# Minibinder mutations against a procollagen-proline 3-dioxygenase

The target was procollagen-proline 3-dioxygenase from a Verrucomicrobiota bacterium, possibly a single domain of it: MYRVSVRCKEKIEIDLRTPKLFVESLFLACLLPGDSHIPHADNERRKHGRWVPNHTPQRDYTGLVYLNDDFTGGELVFPDRDVVIVPKPGLFIGFPSNHKFVHAVPKVLSGKRYSLPVWFTLNPTKAMQV

The starting design was an 87-residue minibinder: MDLEEILREAGIDPKKYERLKAIVISRSDLDEEEVEEYMRILDFFLKENPEGNVYLFVYIDKDGNVYFRLVNSPDDEPPPRRYFKLR

In silico complex, binder last:
Amino acid sequence: MYRVSVRCKEKIEIDLRTPKLFVESLFLACLLPGDSHIPHADNERRKHGRWVPNHTPQRDYTGLVYLNDDFTGGELVFPDRDVVIVPKPGLFIGFPSNHKFVHAVPKVLSGKRYSLPVWFTLNPTKAMQV
Amino acid sequence: MDLEEILREAGIDPKKYERLKAIVISRSDLDEEEVEEYMRILDFFLKENPEGNVYLFVYIDKDGNVYFRLVNSPDDEPPPRRYFKLR
Repeated sequence: MYRVSVRCKEKIEIDLRTPKLFVESLFLACLLPGDSHIPHADNERRKHGRWVPNHTPQRDYTGLVYLNDDFTGGELVFPDRDVVIVPKPGLFIGFPSNHKFVHAVPKVLSGKRYSLPVWFTLNPTKAMQV
Repeated sequence: MDLEEILREAGIDPKKYERLKAIVISRSDLDEEEVEEYMRILDFFLKENPEGNVYLFVYIDKDGNVYFRLVNSPDDEPPPRRYFKLR
């Protein structure tokens, strides 16, 4: 599974022309019916009308691999861009972790939503040890 | 699969691609056996966590062994010192 995260890192580097990135963290996730995520940024939070660093400021880029599609609801939504991404097995989505890429997950209505979240950092001292 | 086909499968009209500025959409190279293994691992932890969704933090030791730790959310309580303790 680390191999897949490195390949996803390389795709971000190429497509977005970033400096060298490092895998910061890697997860497996399952959302059940009723689960959702409200609109958020992965490395910033809203504080008194401003965006400030949150508790994971080292997360410069977000990655998400979908593992299945036999569920309803649970799309990836970027409300500020009027974009809805429908999960498909093996689909990778990569984007910056800041407030320009606020995203949400509408409620899962049926089935189980399986995914592989991964974060990337520009800071080599924050890289996942391998 | 080309980019237009990937976008259509993801429910995105290719004519609206400019709205995806700085959003990468691609196909991972996970095979079916890997996907099934990851889902089985998650299903095991779901049986042990009756309160809802499951997040498993993945950590790899110096010998390449893979470990999982149940967390409440990847955003709430990441264990950053465990990165440093893998070695």

The binder's first strand paired with the target backbone at Phe92 and Gly94, and its second with target Leu26, Leu28 and Cys30. Its third helix covered a largely nonpolar target patch including Met1, Leu28, Leu67 and Leu116, with salt bridges at the margins.

All structures were predicted, and every binding outcome was calculated from them rather than measured. Each trial mutated the working design, the best binder so far, and was compared with it. Mutations were carried forward only where stated.

## The paired strands and adjoining residues

Trial 1 combined p.Gly52Ala and p.Val58Ile. The loop glycine had grazed target Leu32 and Asp35, while Val58, in the second strand, had touched target Met1, Leu26 and Phe27. The pair was disfavored by the calculation. Ile58 added target Leu28, but Ala52 made no steady contact, and binder Asp29 lost its salt bridge to target Arg7. Extra bulk at either position may have disturbed the fit.

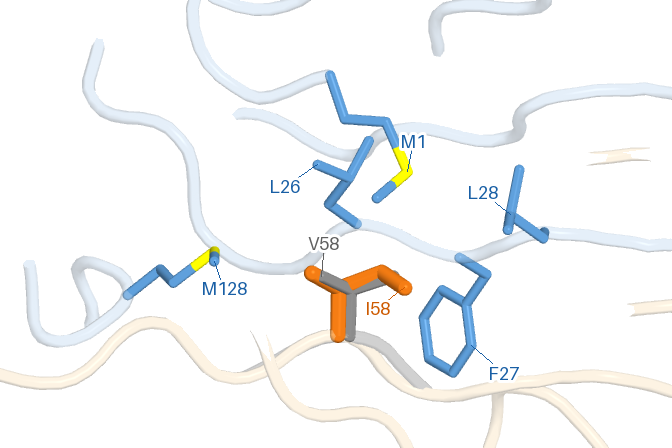
The p.Val58Ile site beside target Met1, Leu26, Phe27 and Leu28, with the old side chain gray, the new one orange and target residues blue. Only one of the repeated predictions is pictured each time, with dashes for its possible hydrogen bonds; the text counts only contacts that most of the models share.

Trial 2 made two loop mutations, p.Ile23Leu and p.Asn53Thr. Ile23 had rested on target Phe78 and Phe101, and Asn53 on target Leu31 and Asp35. Predicted binding was essentially unchanged. Leu23 exchanged target Phe101 for Phe95, and Thr53 hydrogen-bonded to target Asp35. Either aliphatic isomer apparently suited the aromatic cluster.

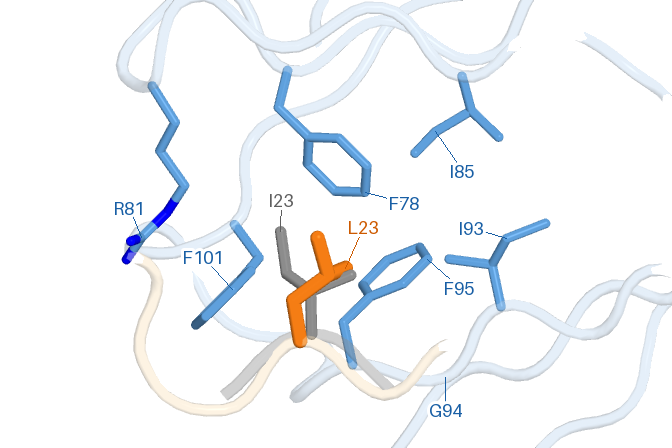
The p.Ile23Leu site among target Phe78, Phe95 and Phe101.

Trial 3 introduced p.Ser26Ala and p.Tyr38Lys. Ser26, in the first strand, had touched target Lys11 and paired with the backbone of target Phe92. Tyr38, in the third helix, had lain against target Met1, Leu28, Leu67 and Leu116, hydrogen-bonding to the Met1 backbone. The combination was predicted to weaken binding severely. No reliable complex emerged, so new contacts could not be assigned. Burying a lysine's charge in a nonpolar patch was a plausible cause, though it was not tested alone.

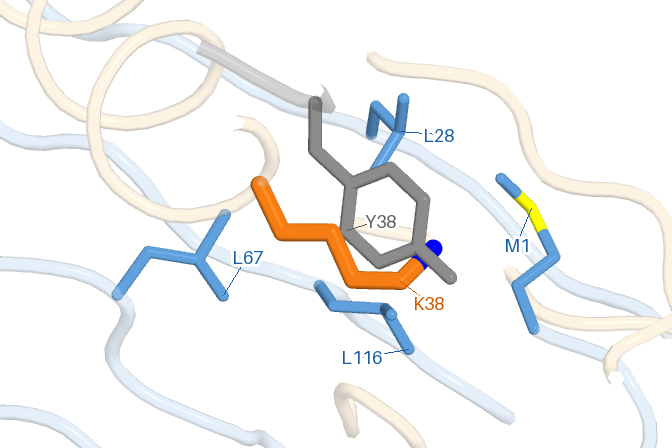
The p.Tyr38Lys variant laid onto the earlier pose, with target Met1, Leu28, Leu67 and Leu116.

Trial 4 changed the same tyrosine with p.Tyr38Met and added p.Phe57Asn, at a second-strand residue that had touched target Phe27. The variant performed comparably in silico. Met38 covered the same nonpolar patch without the hydrogen bond, suggesting that hydrophobic coverage mattered more than the hydroxyl or ring. Asn57 stayed against target Phe27 and hydrogen-bonded to the backbone of target Leu26.

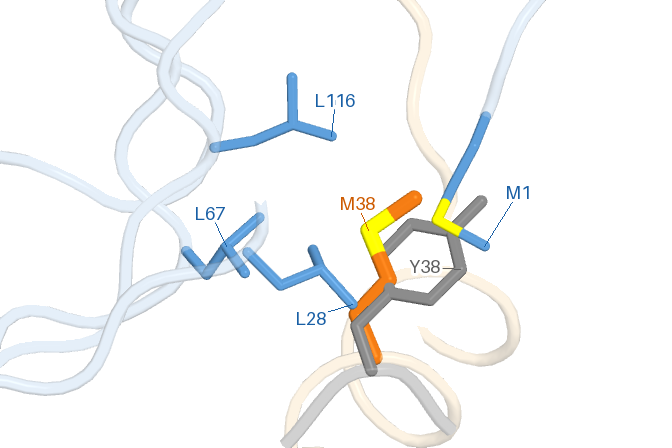
The p.Tyr38Met site against target Met1, Leu28, Leu67 and Leu116.

Trial 5 paired p.Phe57Leu, again beside target Phe27, with p.Arg87Tyr at the binder's C terminus, which had no steady target contact. These mutations were predicted to be harmless. Leu57 preserved the contact and Tyr87 remained off the interface, so position 57 did not appear to need an aromatic ring.

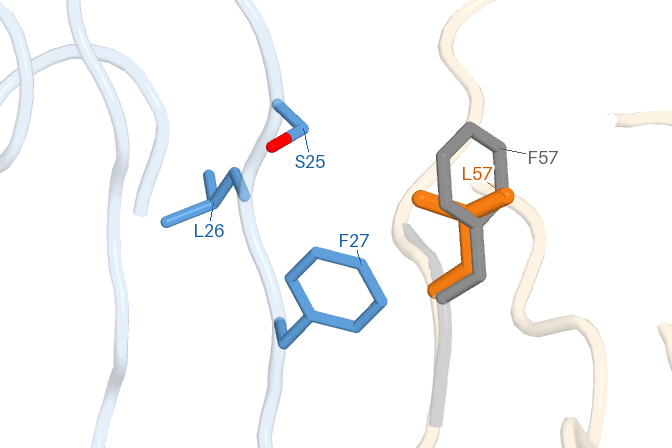
The p.Phe57Leu site beside target Ser25, Leu26 and Phe27.

## The loops and the surface around target Phe27

Trial 6 tested p.Pro74Leu and p.Asp76Glu in one loop. Pro74 had touched target Phe27 and Trp119, with a backbone hydrogen bond to target Arg59, whereas Asp76 had no regular partner. The calculation showed no clear preference. Leu74 additionally reached target Pro117, and Glu76 stayed unengaged. Binder Asp75 lost its salt bridge to target Arg59, possibly offsetting the added packing.

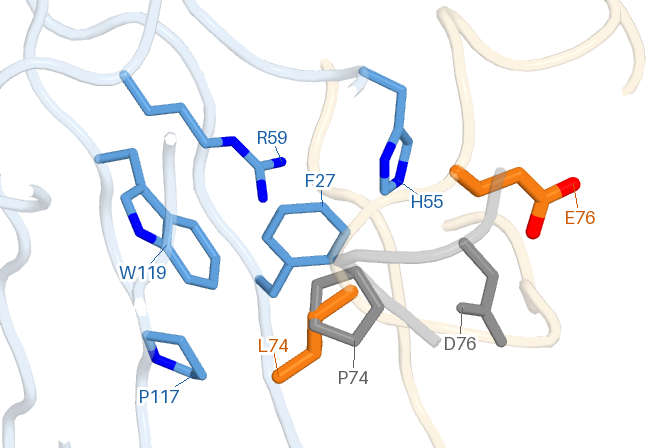
The p.Pro74Leu and p.Asp76Glu sites, with target Phe27, Arg59, Pro117 and Trp119.

Trial 7 combined p.Ala22Gly, at a loop residue that had touched target Phe101, with p.Pro74Phe, at the proline facing target Phe27 and Trp119. This variant outperformed the working design in silico and replaced it. Phe74 kept the proline's contacts and extended to target Ala29 and Pro117, while Gly22 only brushed target residues including Phe95 and Phe101. The broad ring probably filled the hydrophobic surface better than proline or leucine, although the glycine may also have contributed.

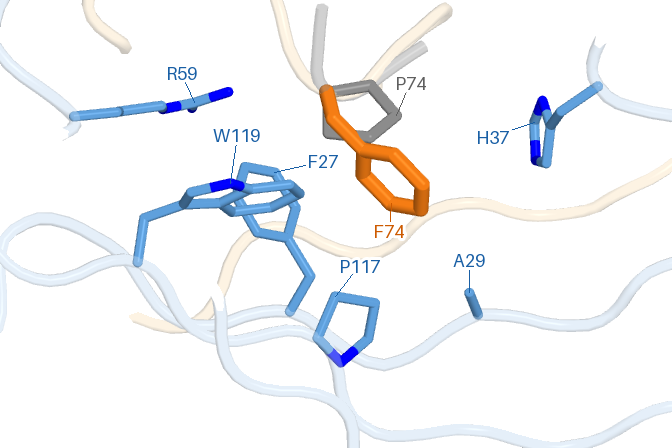
The p.Pro74Phe site among target Phe27, Ala29, Pro117 and Trp119.

Trial 8 made p.Ser26Gly and p.Phe57Arg, at strand residues that had touched target Lys11 and Phe27, respectively. The predicted effect was neutral. Gly26 lost the lysine contact but kept its backbone pairing with target Phe92. Arg57 still lay against target Phe27, presumably through its aliphatic stem, although its charge came close to the like charge of target Arg59.

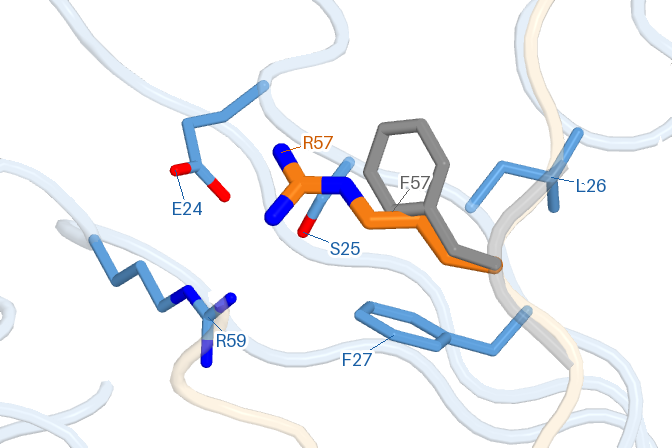
The p.Phe57Arg site near target Glu24, Phe27 and Arg59.

## The central patch and its margins

Trial 9 introduced p.Val35Thr in the third helix and p.Phe68Leu in the third strand. Val35 had touched target Leu67, and Phe68 target Met1 and Leu28. The pair was neither favored nor disfavored by the calculation. Thr35, similar in shape to valine, retained its contact. Leu68 no longer engaged the target steadily, suggesting that the ring there had contributed little.

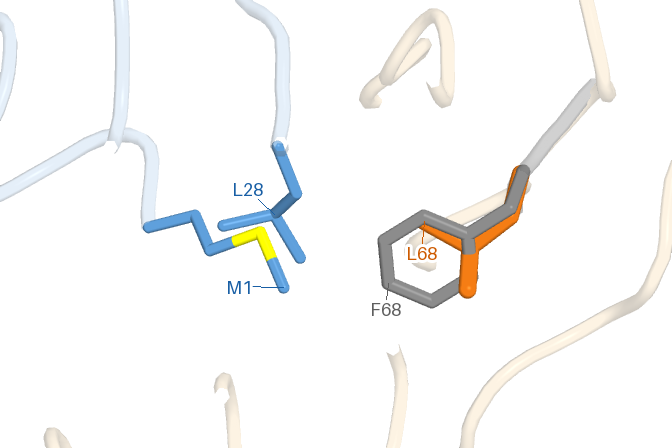
The p.Phe68Leu site with target Met1 and Leu28.

Trial 10 enlarged two leucines with p.Leu30Trp and p.Leu56Phe. Leu30, in a loop, had touched target Val4. Leu56, in the second strand, had met target Leu28 through both side chain and backbone. The variant underperformed by a wide margin in silico. Trp30 lay against target Val65 and Gly90, where binder Ser28 lost contacts, and Phe56 retained only the backbone bond. Either ring, or both, may have been too large for its space.

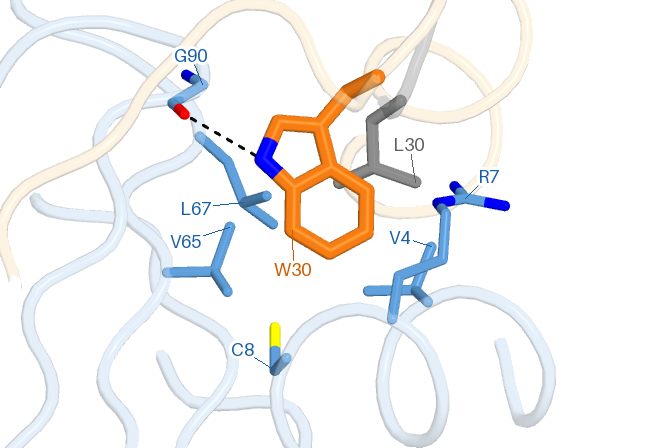
The p.Leu30Trp site among target Val4, Val65 and Gly90.

Trial 11 trimmed two side chains with p.Tyr38Phe and p.Val58Ala. Tyr38 had covered the central patch and hydrogen-bonded to target Met1, and Val58 had touched target Met1, Leu26 and Phe27. Both together were predicted to be harmless. Phe38 kept the nonpolar contacts, again suggesting a dispensable hydroxyl. Ala58 lost target Phe27 but preserved the strand pairing with target Leu26.

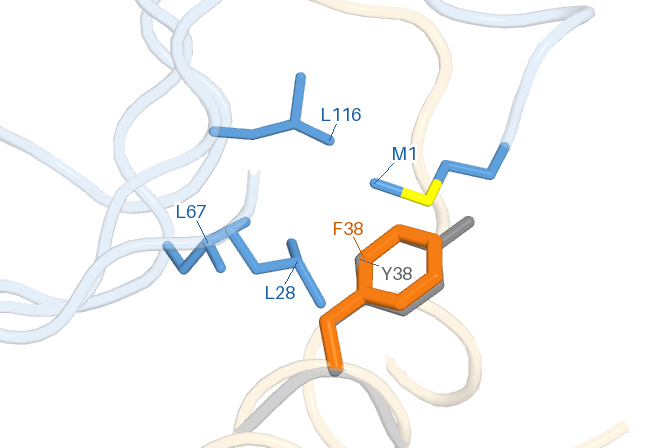
The p.Tyr38Phe site against target Met1, Leu28, Leu67 and Leu116.

Trial 12 combined p.Leu30Val, beside target Val4, with p.Asn53Met, beside target Leu31 and Asp35. Computed binding hardly moved. Val30 maintained its contact, consistent with a site suited to compact aliphatic residues. Met53 kept both neighbors and hydrogen-bonded to target Asp35 through its backbone, so the asparagine's amide seemed unnecessary.

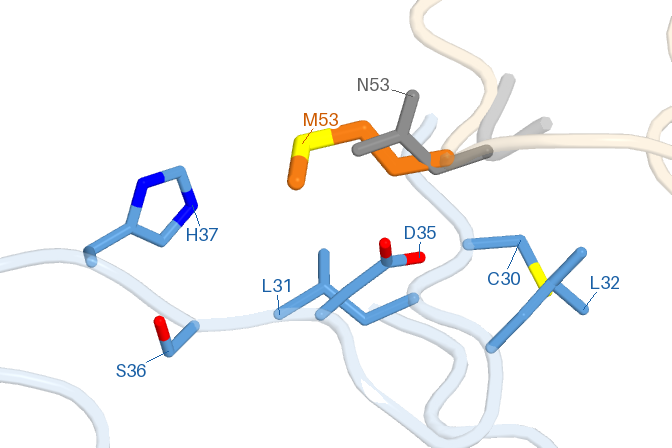
The p.Asn53Met site near target Leu31 and Asp35.

Trial 13 tested p.Leu46Trp in the third helix and p.Tyr55Ile in the second strand. Leu46 had touched target Cys30, Leu32 and Lys112, and Tyr55 target Ala29 and Leu31. The variant matched the working design in silico. Trp46 kept only target Leu32, while Ile55 shifted to target Phe27. These positions apparently accommodated alternative hydrophobic packing.

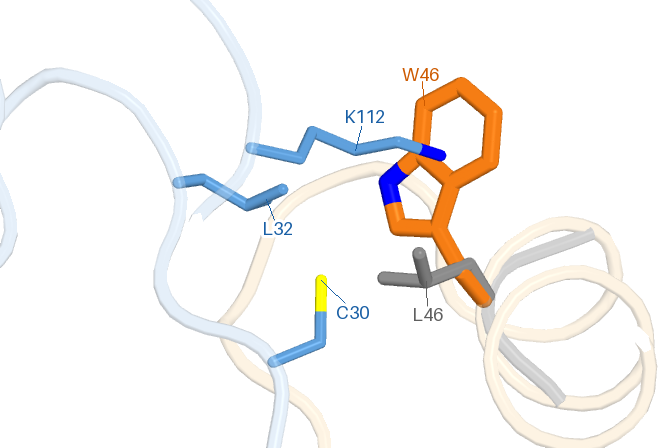
The p.Leu46Trp site with target Cys30, Leu32 and Lys112.

Trial 14 introduced charges with p.Ala10Lys and p.Tyr59Asp. Ala10, in the first helix, had made a backbone hydrogen bond with target Val86, and Tyr59, in the second strand, had skimmed target Met128. No appreciable change in binding was predicted. Neither new residue held a steady contact, and binder Ile12 and Arg19 lost contacts with target Asp82, Val83 and Ile85. This edge of the interface seemed to contribute little.

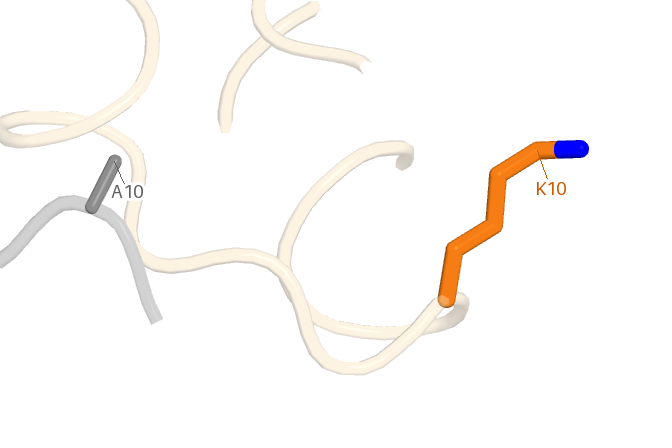
The p.Ala10Lys site, with the old binder laid onto the new pose and no target residue near enough to draw.

Trial 15 altered the third helix with p.Val35Trp and p.Ile41Met. Val35 had rested on target Leu67, and Ile41 had only grazed target Leu28. The calculation strongly disfavored the pair. It produced no trustworthy binding arrangement from which to read contacts. Since valine-sized threonine had been tolerated, crowding by Trp35 was a likely explanation, though Met41 could not be excluded.

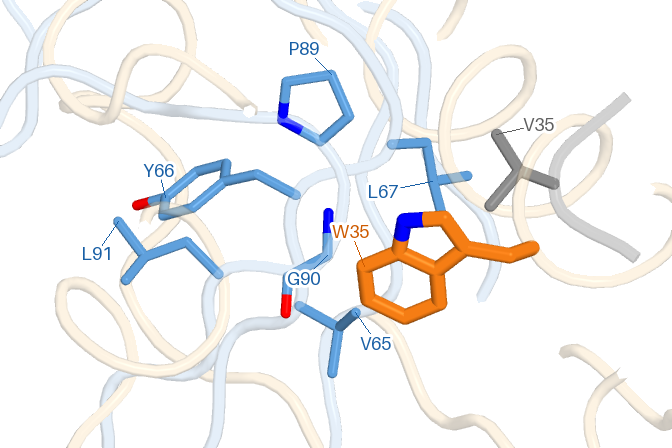
The p.Val35Trp variant laid onto the earlier pose, near target Val65, Leu67 and Gly90.

## The strands and their flanking loops

Trial 16 combined p.Leu56Gln and p.Phe74Leu. Leu56 had paired with and leaned on target Leu28, and Phe74 had covered target Phe27, Ala29, Pro117 and Trp119. The mutations were predicted to be very harmful. The binder shifted, neither new residue kept a steady contact, and salt bridges to target Arg3 and Lys112 disappeared. Leu74 had been tolerated in trial 6, albeit in an earlier background, which cast more suspicion on polar Gln56 facing a hydrophobic partner.

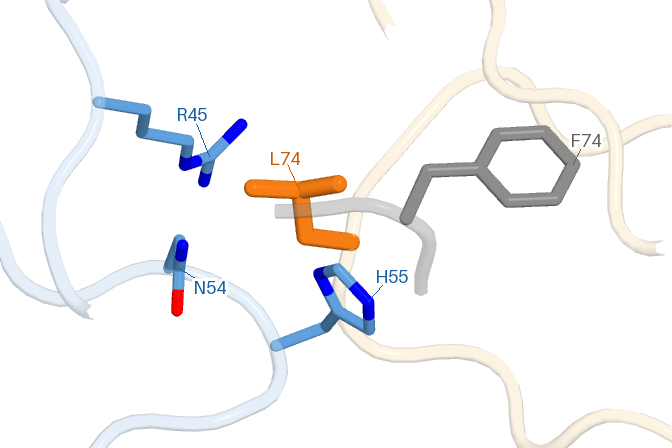
The p.Phe74Leu site, with the old binder laid onto the new pose, near target Arg45, Asn54 and His55.

Trial 17 paired p.Asp13Pro, at a loop residue without steady target contact, with p.Ser26Gly, at the serine touching target Lys11. The pair was predicted to strengthen binding and was carried into the working design. Pro13 remained off the interface, Gly26 retained its backbone bond to target Phe92, and binder Arg27 gained contact with target Gly90. These small changes did not readily explain the gain. Proline may have stiffened the loop, or Arg57 may have masked a benefit of Gly26 in trial 8.

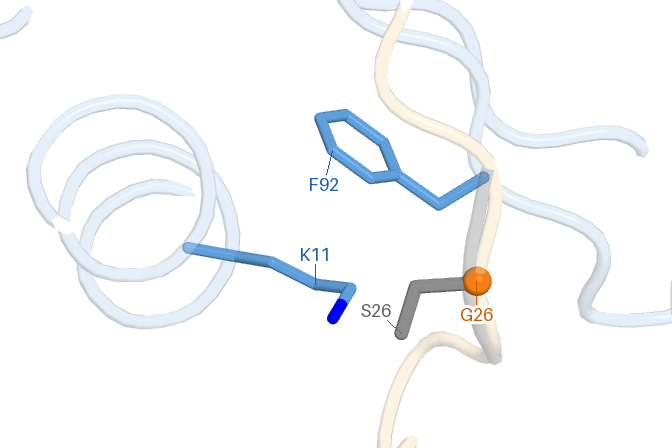
The p.Ser26Gly site with target Lys11 and Phe92.

Trial 18 made p.Arg27Leu and p.Glu51Lys. Arg27, in the first strand, had hydrogen-bonded to the backbone of target Pro89 and touched target Gly90, while Glu51, in a loop, had no regular partner. The variant underperformed in silico. Leu27 lay against target Gly90 and Leu91 but could not supply the hydrogen bond, and binder Val24 lost target Asp15 and Phe92. Lys51 stayed unengaged, making position 27 the likelier, though unisolated, cause.

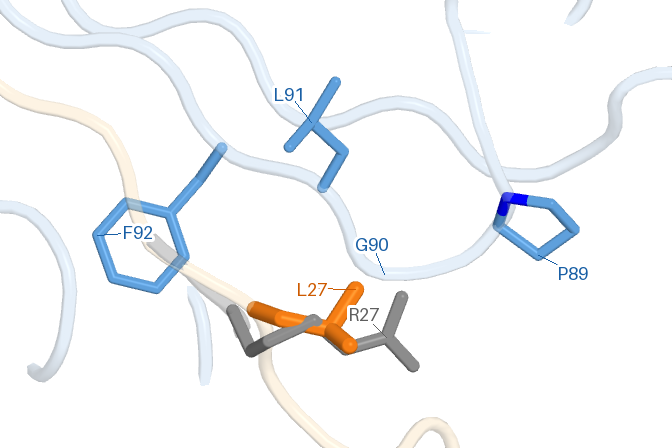
The p.Arg27Leu site beside target Pro89, Gly90 and Leu91.

## The resulting complex

The best design came from trial 17 and carried p.Asp13Pro, p.Ala22Gly, p.Ser26Gly and p.Pro74Phe. It outperformed the starting design in silico, and its interface was predicted with confidence.

Its sequence was: MDLEEILREAGIPPKKYERLKGIVIGRSDLDEEEVEEYMRILDFFLKENPEGNVYLFVYIDKDGNVYFRLVNSFDDEPPPRRYFKLR

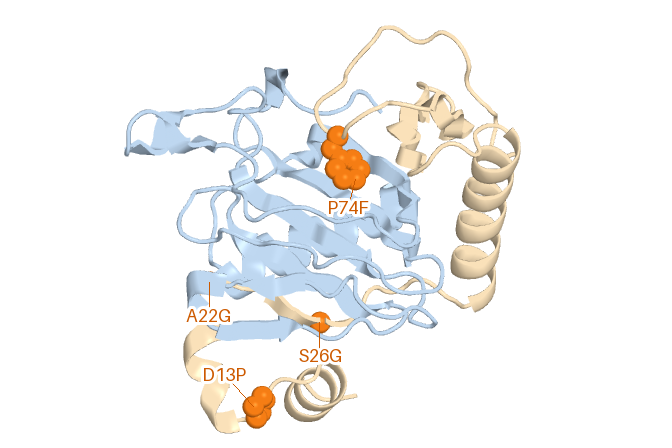
The whole final complex, with the target pale blue, the binder pale orange and side chains that differ from the start as orange spheres.

## What the predictions favored at this site

The predictions favored a binder that paired with both target strand edges, through binder positions 24, 26 and 28 on one side and 54, 56 and 58 on the other. Between them, target Met1, Leu28 and Leu116 suited a large uncharged residue at binder position 38, whether tyrosine, phenylalanine or methionine. Leucine at 56 fitted target Leu28, and compact side chains fitted at 30 and 35. Binder Leu42 and the salt bridges from binder Asp29, Glu34 and Asp43 were also present in the best design, but these residues were never mutated.

The favored design also had phenylalanine at 74, against target Phe27 and Trp119, arginine at 27, bonded to the target backbone, glycine at 22 and 26, and proline at 13. Binder positions 53 and 57 accepted varied chemistry.

The predictions argued most strongly against variants carrying lysine at 38, tryptophan at 30 or 35, or glutamine or phenylalanine at 56, and less strongly against the pairs that included Leu27 or Ile58. Because every trial changed two residues, these individual assignments remained inferences.